# Refitting a nanobody to the chaperone NapD

A lone phenylalanine stands among acidic residues in a loop of NapD, a chaperone from Pseudomonadota. Nearby, a helix and neighbouring strands present a largely hydrophobic surface, and a nanobody spans both regions. Every structure and outcome here comes from a model's predictions, not from experiment.

NapD target: MSRYNVCGVLVHARGEKAAGVAELLREMPGTEVHSVTDDGRLVVTVEDTEEQLAIDTISKLADVAGVISTSLVYHEFDDGESGENDESTGAVTAH

Starting nanobody: QVQLQESGGGLVQAGGSLRLSCAASGNIFNFFATGWYRQAPGKEREFVAGINFAGRTNYADSVKGRFTISRDNAKNTVYLQMNSLKPEDTAVYYCAVSRRGYVDSEEDVAYWGQGTQVTVSS

Structure prediction before any mutation:
Amino acid sequence: MSRYNVCGVLVHARGEKAAGVAELLREMPGTEVHSVTDDGRLVVTVEDTEEQLAIDTISKLADVAGVISTSLVYHEFDDGESGENDESTGAVTAH
Amino acid sequence: QVQLQESGGGLVQAGGSLRLSCAASGNIFNFFATGWYRQAPGKEREFVAGINFAGRTNYADSVKGRFTISRDNAKNTVYLQMNSLKPEDTAVYYCAVSRRGYVDSEEDVAYWGQGTQVTVSS
Repeated sequence: MSRYNVCGVLVHARGEKAAGVAELLREMPGTEVHSVTDDGRLVVTVEDTEEQLAIDTISKLADVAGVISTSLVYHEFDDGESGENDESTGAVTAH
Repeated sequence: QVQLQESGGGLVQAGGSLRLSCAASGNIFNFFATGWYRQAPGKEREFVAGINFAGRTNYADSVKGRFTISRDNAKNTVYLQMNSLKPEDTAVYYCAVSRRGYVDSEEDVAYWGQGTQVTVSS
């Protein structure tokens, strides 16, 4: 059984709003918040669920109250058990 | 759900040019690969051009040097500039966005546009 997609996303919010943003993000399908910094950076993963693809969830991240910007940290696909072909994913892009 | 809207198709004489556009309903092109595919009547759909999350492009051999894919992230839009058009380029052109950051397979396409007809007359 294959998982279709997991994306690492860096979310920028105002520092004083970061905790509230984290709570809102955790309510989104397939979304986990792994760290929150004092200056408002949140490291988040978004994955496909049976109800909603990660692409649809990510398309809505900028609409979450308190989010200034989002950017990709990495992109992992379900075949990721093969270490030999693992180089083509995870590049950081401009927000 | 993400929606894709194509525009720019039409009738053009051989040797002419067209520019196709694909606008997305959200900020996704920086995260996911996008591409153009085409399907002529009675043929299988084929890859034309792709642009990955980092902005790197690749092309089918049949269109190299004539077609250019590009992206405007501020407008959430991907373009296909088609120059030196030939009758064999006649097809319905589809915009597609992959659930992955690069183009590997049609199987990974999350969403297709509805298609725009390109007809190249001799």

Numbering is sequential along each chain, without an antibody scheme. Each round makes substitutions in the nanobody and compares the result with the baseline, the best design so far.

## The hydrophobic patch and the Phe77 loop

In round 1, the F32Y+F53G+G101R variant's predicted affinity sinks below the baseline. Originally, binder Phe32 rests against NapD's Cys7, Ile55, Ile58 and His75, binder Phe53 covers target Leu72, and the Gly101 backbone hydrogen-bonds to target His75. The variant cannot be placed reliably, so any of these sites could be responsible.

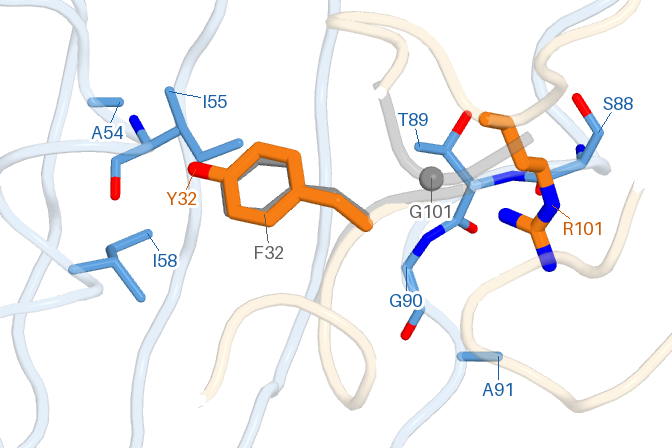
F32Y and G101R near NapD's Ile55, Ile58 and Thr89, with the variant laid onto the earlier pose (old side chains gray, new orange, target blue). Throughout, dashed lines are the polar contacts of just the one model drawn; the text goes by what most predictions agree on, which may be fewer bonds.

After G26L+R100N+A110T in round 2, predicted affinity is reduced. Binder Gly26 and Ala110 only graze the target helix, while Arg100 lies against NapD's Phe77. Shortening that arginine or crowding the helix might hurt, but no dependable pose emerges to show which.

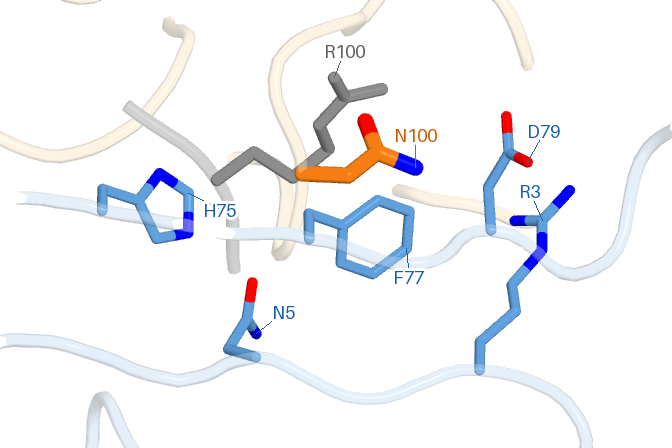
R100N beside NapD's Asn5, His75 and Phe77.

Under round 3's F32L+R100Y+G101Q, the modelled interaction is disfavoured, and the binding geometry is uncertain. Leucine keeps position 32 hydrophobic but gives up the flat ring, and glutamine adds bulk where glycine lets the backbone approach target His75.

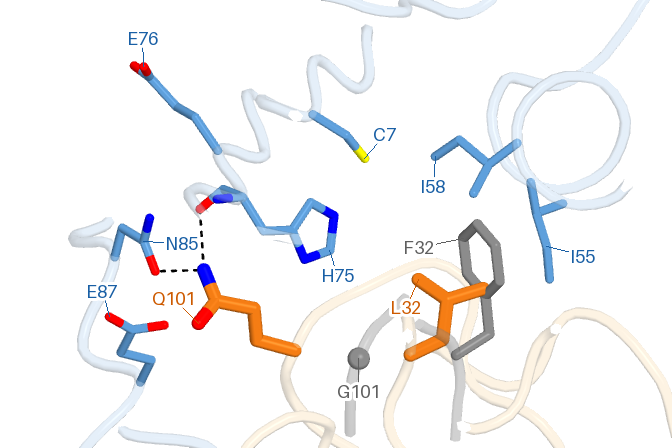
F32L and G101Q with NapD's Cys7, Ile55, Ile58 and His75.

Incorporating I28L+F32L+R100V in round 4 is expected to reduce affinity. Binder Ile28 normally meets NapD's Ile55 and Ser59, so two side chains facing the helix change shape while the partner of target Phe77 shrinks. The new contacts are unresolved.

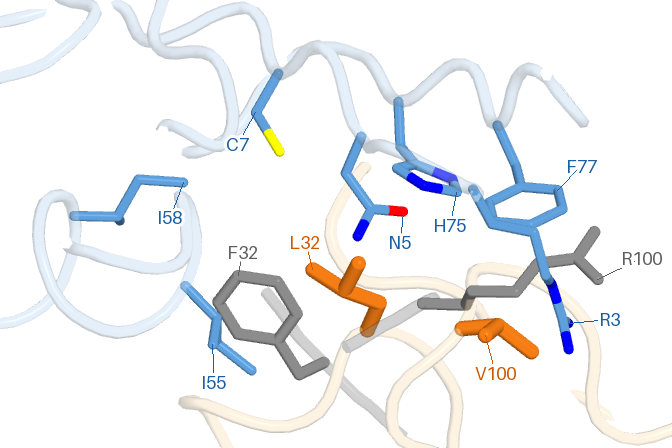
F32L and R100V with NapD's Ile55, Ile58 and Phe77.

Round 5 evaluates N30S+S98R+Y102D, which is predicted to bind about as tightly as the baseline. Binder positions 30 and 98 merely brush target Leu72 and Ile55, respectively, before and after. Asp102 loses the tyrosine's packing on target Ser88 and Thr89, suggesting that this contact is dispensable. The baseline stays.

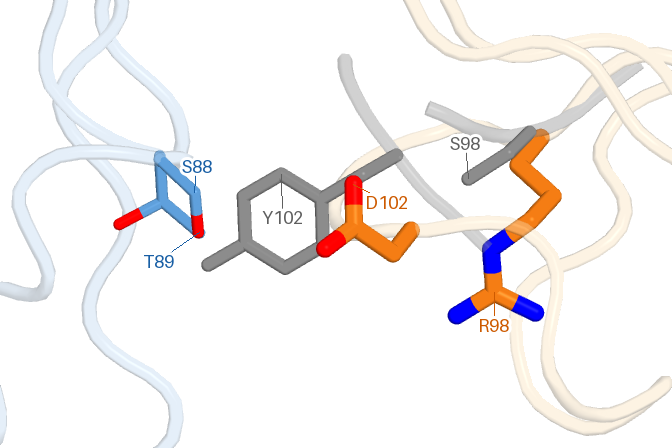
Y102D and S98R, shown with NapD's Ser88 and Thr89.

In round 6, the F32W+R100L+Y111V variant's computed affinity falls below the baseline, with no convincing pose. Tryptophan needs more room in the hydrophobic patch, and leucine removes the charge beside target Phe77. Valine cannot make the side-chain hydrogen bond that binder Tyr111 offers NapD's Asp56.

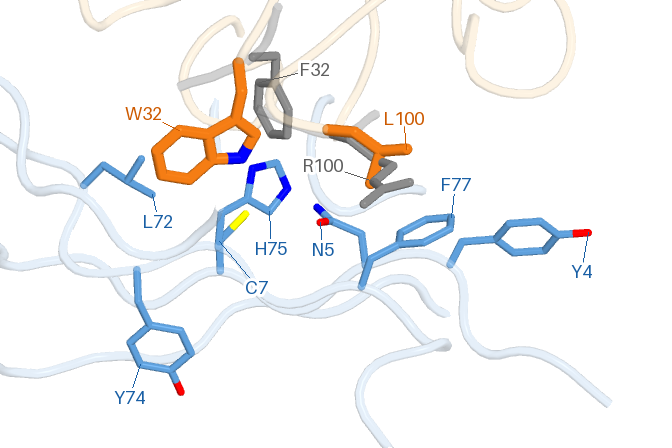
F32W and R100L near NapD's Cys7, His75 and Phe77, with the variant laid onto the earlier pose.

After F32P+A54L+Y102R in round 7, modelled affinity is lower. Proline removes the ring facing NapD's isoleucines and constrains the CDR1 backbone. The other substitutions alter binder Ala54, which skims target Thr93, and Tyr102, beside target Ser88 and Thr89. The model settles on no clear arrangement.

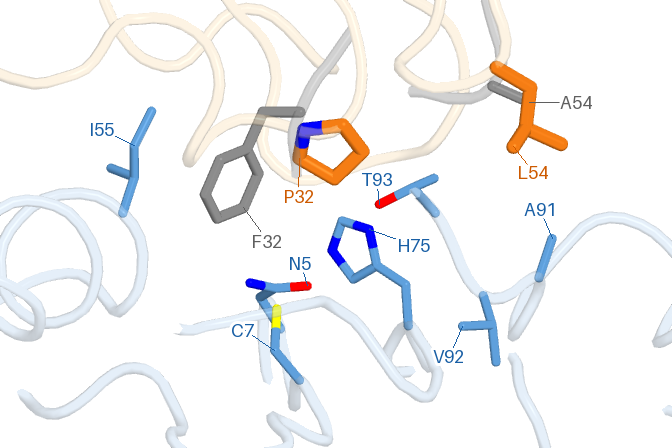
F32P and A54L near NapD's Ile55, His75 and Thr93, with the variant laid onto the earlier pose.

## CDR3 and the target's N-terminal segment

Under round 8's R100L+Y102E, the predicted interaction is favoured. Binder Leu100 keeps the contact with NapD's Phe77 and adds Asn5, while Glu102 leaves target Ser88 and Thr89 and just reaches Phe77. The pose shifts: binder Arg99 gains a salt bridge to target Asp48, while backbone hydrogen bonds from Val2 to target Asp56 and from Arg99 to target His75 disappear.

Both substitutions enter the baseline, though their contributions cannot be separated. R100L also appears in round 6, so that loss probably owes more to its companions.

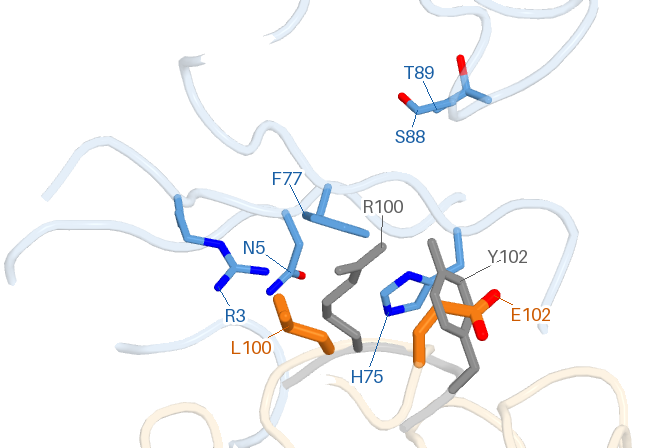
R100L and Y102E with NapD's Asn5, Phe77, Ser88 and Thr89.

## The aromatic residues and their CDR3 neighbours

Incorporating I28M+F32L+F53L in round 9 is predicted to cut affinity sharply. In the baseline, binder Ile28 and Phe32 share NapD's Ile55, and Phe53 lies on target Leu72 and His75. All the replacements are hydrophobic, yet no trustworthy pose results, which suggests that shape matters too.

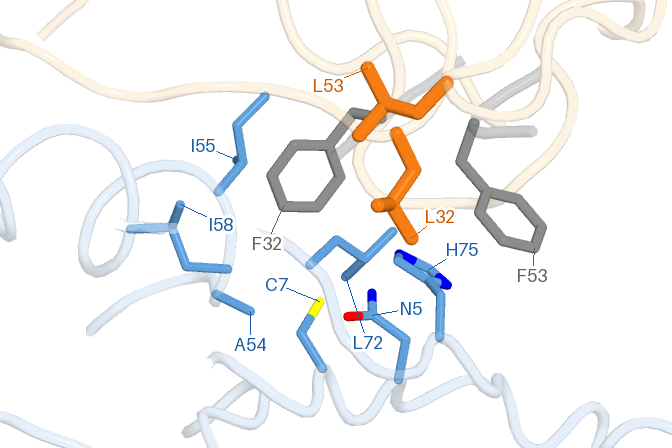
F32L and F53L near NapD's Ile55, Ile58 and Leu72, with the variant laid onto the earlier pose.

Round 10 evaluates F32L+L100G+A110R, predicted to be a far looser binder than the baseline. Besides losing the Phe32 ring, it strips away the side chain touching target Asn5 and Phe77 and puts a charge where binder Ala110 meets target Ile55. Each is a plausible cost, but the pose is too uncertain to tell.

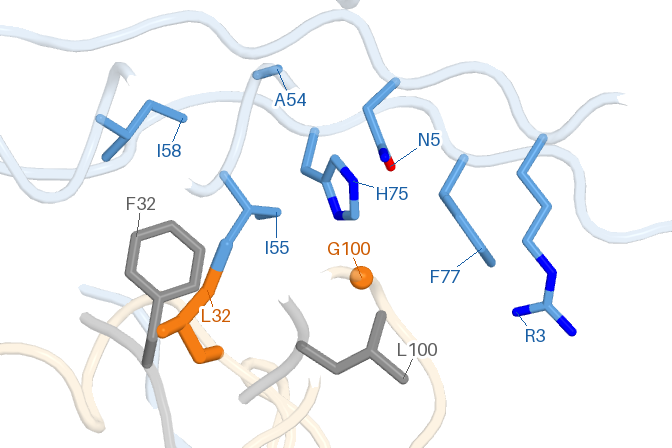
F32L and L100G with NapD's Asn5, Ile55, Ile58 and Phe77.

In round 11, the F31L+F32L+R99K variant's predicted affinity drops far below the baseline, and its placement is unclear. Binder Phe31 spreads across NapD's Val9, Ile58, Thr70, Ser71 and Leu72, a surface leucine may cover poorly. Lysine keeps Arg99's charge but lacks its broad hydrogen-bonding group, and that arginine links target Asp48 and the Arg3 backbone.

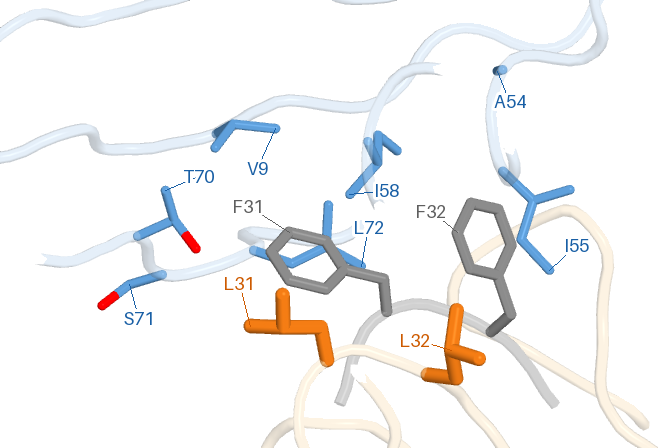
F31L and F32L with NapD's Val9, Ile55, Ile58 and Leu72.

After F32W+G101L in round 12, computed affinity is greatly reduced, with no reliable pose. Both substitutions add bulk, one against NapD's Cys7, Ile55 and Ile58, the other where the binder backbone bonds to His75. Crowding is a reasonable guess.

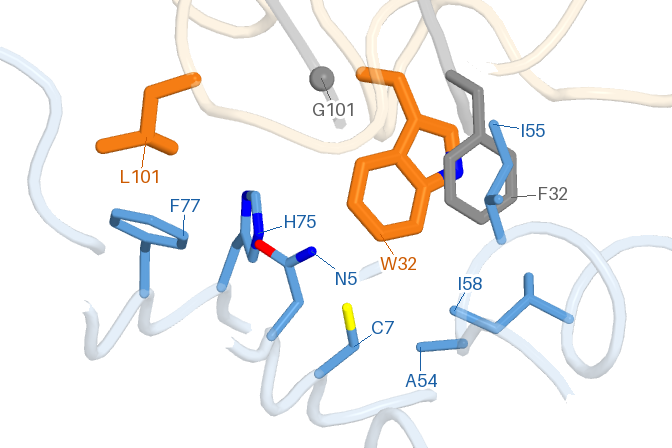
F32W and G101L with NapD's Cys7, Ile55, Ile58 and His75.

## The acidic loop and the helix

Under round 13's F53V+L100Y+D104S, the predicted interaction is strongly favoured. Binder Tyr100 retains NapD's Asn5 and Phe77 and extends to Asp79, and Glu102 picks up target Thr89. Val53 keeps target Leu72 but releases His75, while Ser104 gives up a salt bridge to target Arg3.

A polar-tipped ring plausibly suits this mixed aromatic and polar surface, although tyrosine at 100 does not rescue round 3 and is not tested alone. All three substitutions carry forward.

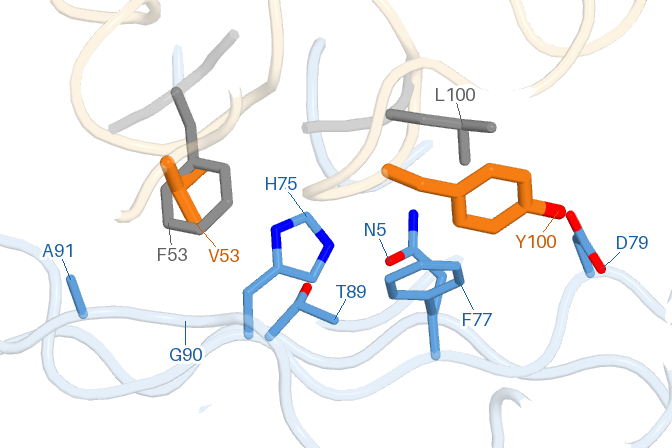
L100Y and F53V with NapD's Asn5, His75, Phe77 and Asp79.

Incorporating D108A+Y111D in round 14 is expected to lower affinity steeply. Removing binder Asp108 should ease repulsion from NapD's Asp79. However, Tyr111 lies on target Ile55 and hydrogen-bonds to Asp56, and an aspartate there would set like charges together. That may dominate, though the variant has no well-defined pose.

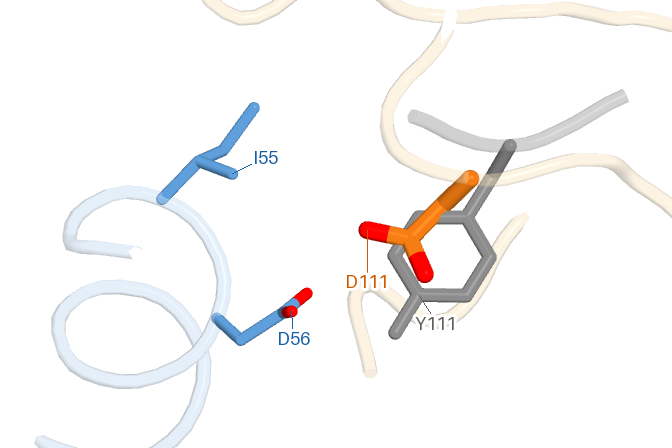
Y111D beside NapD's Ile55 and Asp56.

## The strand surface and its edges

Round 15 evaluates F31T+R99M, which is modelled as a much looser binder and cannot be positioned with confidence. Threonine is too small to replace Phe31 across NapD's Val9, Ile58 and Leu72. Methionine might still touch target Leu53, but cannot form Arg99's salt bridge with Asp48. As in round 11, both positions change together, so neither can be singled out.

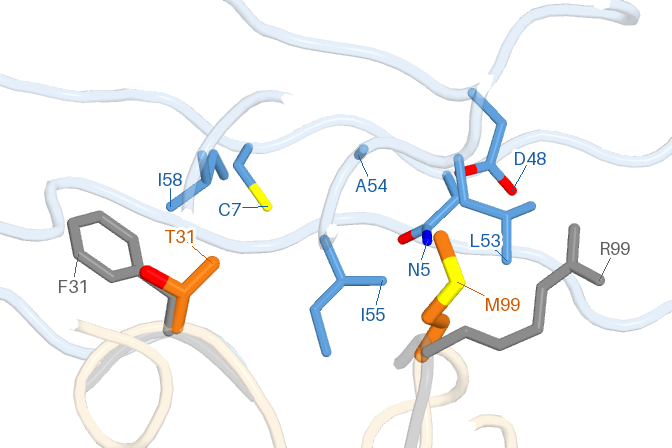
R99M and F31T near NapD's Asp48, Leu53 and Ile58, with the variant laid onto the earlier pose.

In round 16, the N30R+E102Y+V103I variant's predicted affinity rises above the baseline. Binder Arg30 hydrogen-bonds to the backbone of NapD's Thr70, where asparagine only brushed Leu72. Tyr102 returns in a new setting, hydrogen-bonding to target Arg3 and packing on Arg3, Phe77 and Asp78, whereas glutamate touched Phe77 and Thr89. Position 103 makes no lasting contact either way.

The pose shifts again. Binder Asn52 engages target Phe77 and Asp78, and target Cys7 passes from Phe32 to Phe31. Arg99 loses its salt bridge, and Asn27 its bond to the target's Thr70 backbone. The three substitutions are kept together.

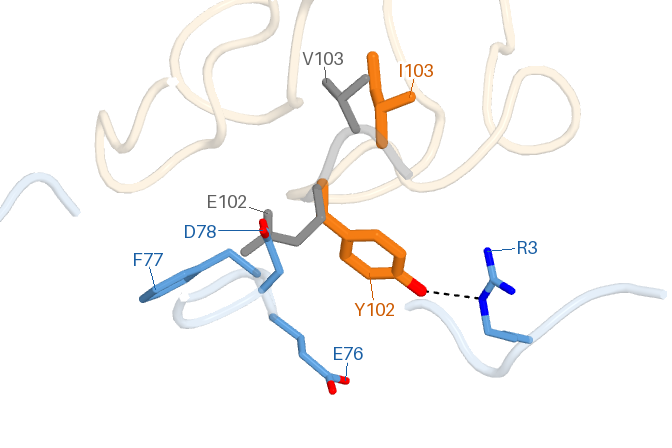
E102Y and V103I with NapD's Arg3, Phe77 and Asp78, with the old binder laid onto the new pose.

## What NapD asks of a binder

The round 16 design is the best overall, with a confidently modelled interface and predicted binding far better than the start. Its net changes are N30R+F53V+R100Y+V103I+D104S.

Final nanobody: QVQLQESGGGLVQAGGSLRLSCAASGNIFRFFATGWYRQAPGKEREFVAGINVAGRTNYADSVKGRFTISRDNAKNTVYLQMNSLKPEDTAVYYCAVSRYGYISSEEDVAYWGQGTQVTVSS

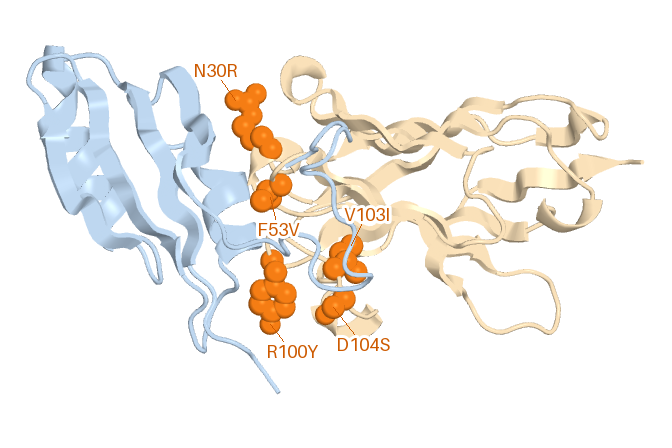
The final complex, with NapD pale blue, the nanobody pale orange and side chains that differ from the start as orange spheres.

The predictions favour phenylalanines at binder positions 31 and 32, covering the hydrophobic patch around NapD's Val9, Ile55, Ile58 and Leu72. Ile28, Val97 and Ala110 surround target Ile55, and Tyr111 adds a hydrogen bond to Asp56. They also favour keeping Arg99 and Gly101, whose backbones bond to target Asn5 and the His75–Glu76 stretch. Every variant altering 31, 32, 99, 101 or 111 fares worse, though always with other substitutions present.

The predicted gains come around this core, in combinations that place tyrosines at binder 100 and 102 near NapD's Arg3 and Phe77, a compact valine at 53, and a long hydrogen-bond donor at 30. Salt bridges appear negotiable, since two are lost in improving rounds. The models argue against reshaping the paired phenylalanines, adding bulk at 101, or pointing an acidic side chain at target Asp56.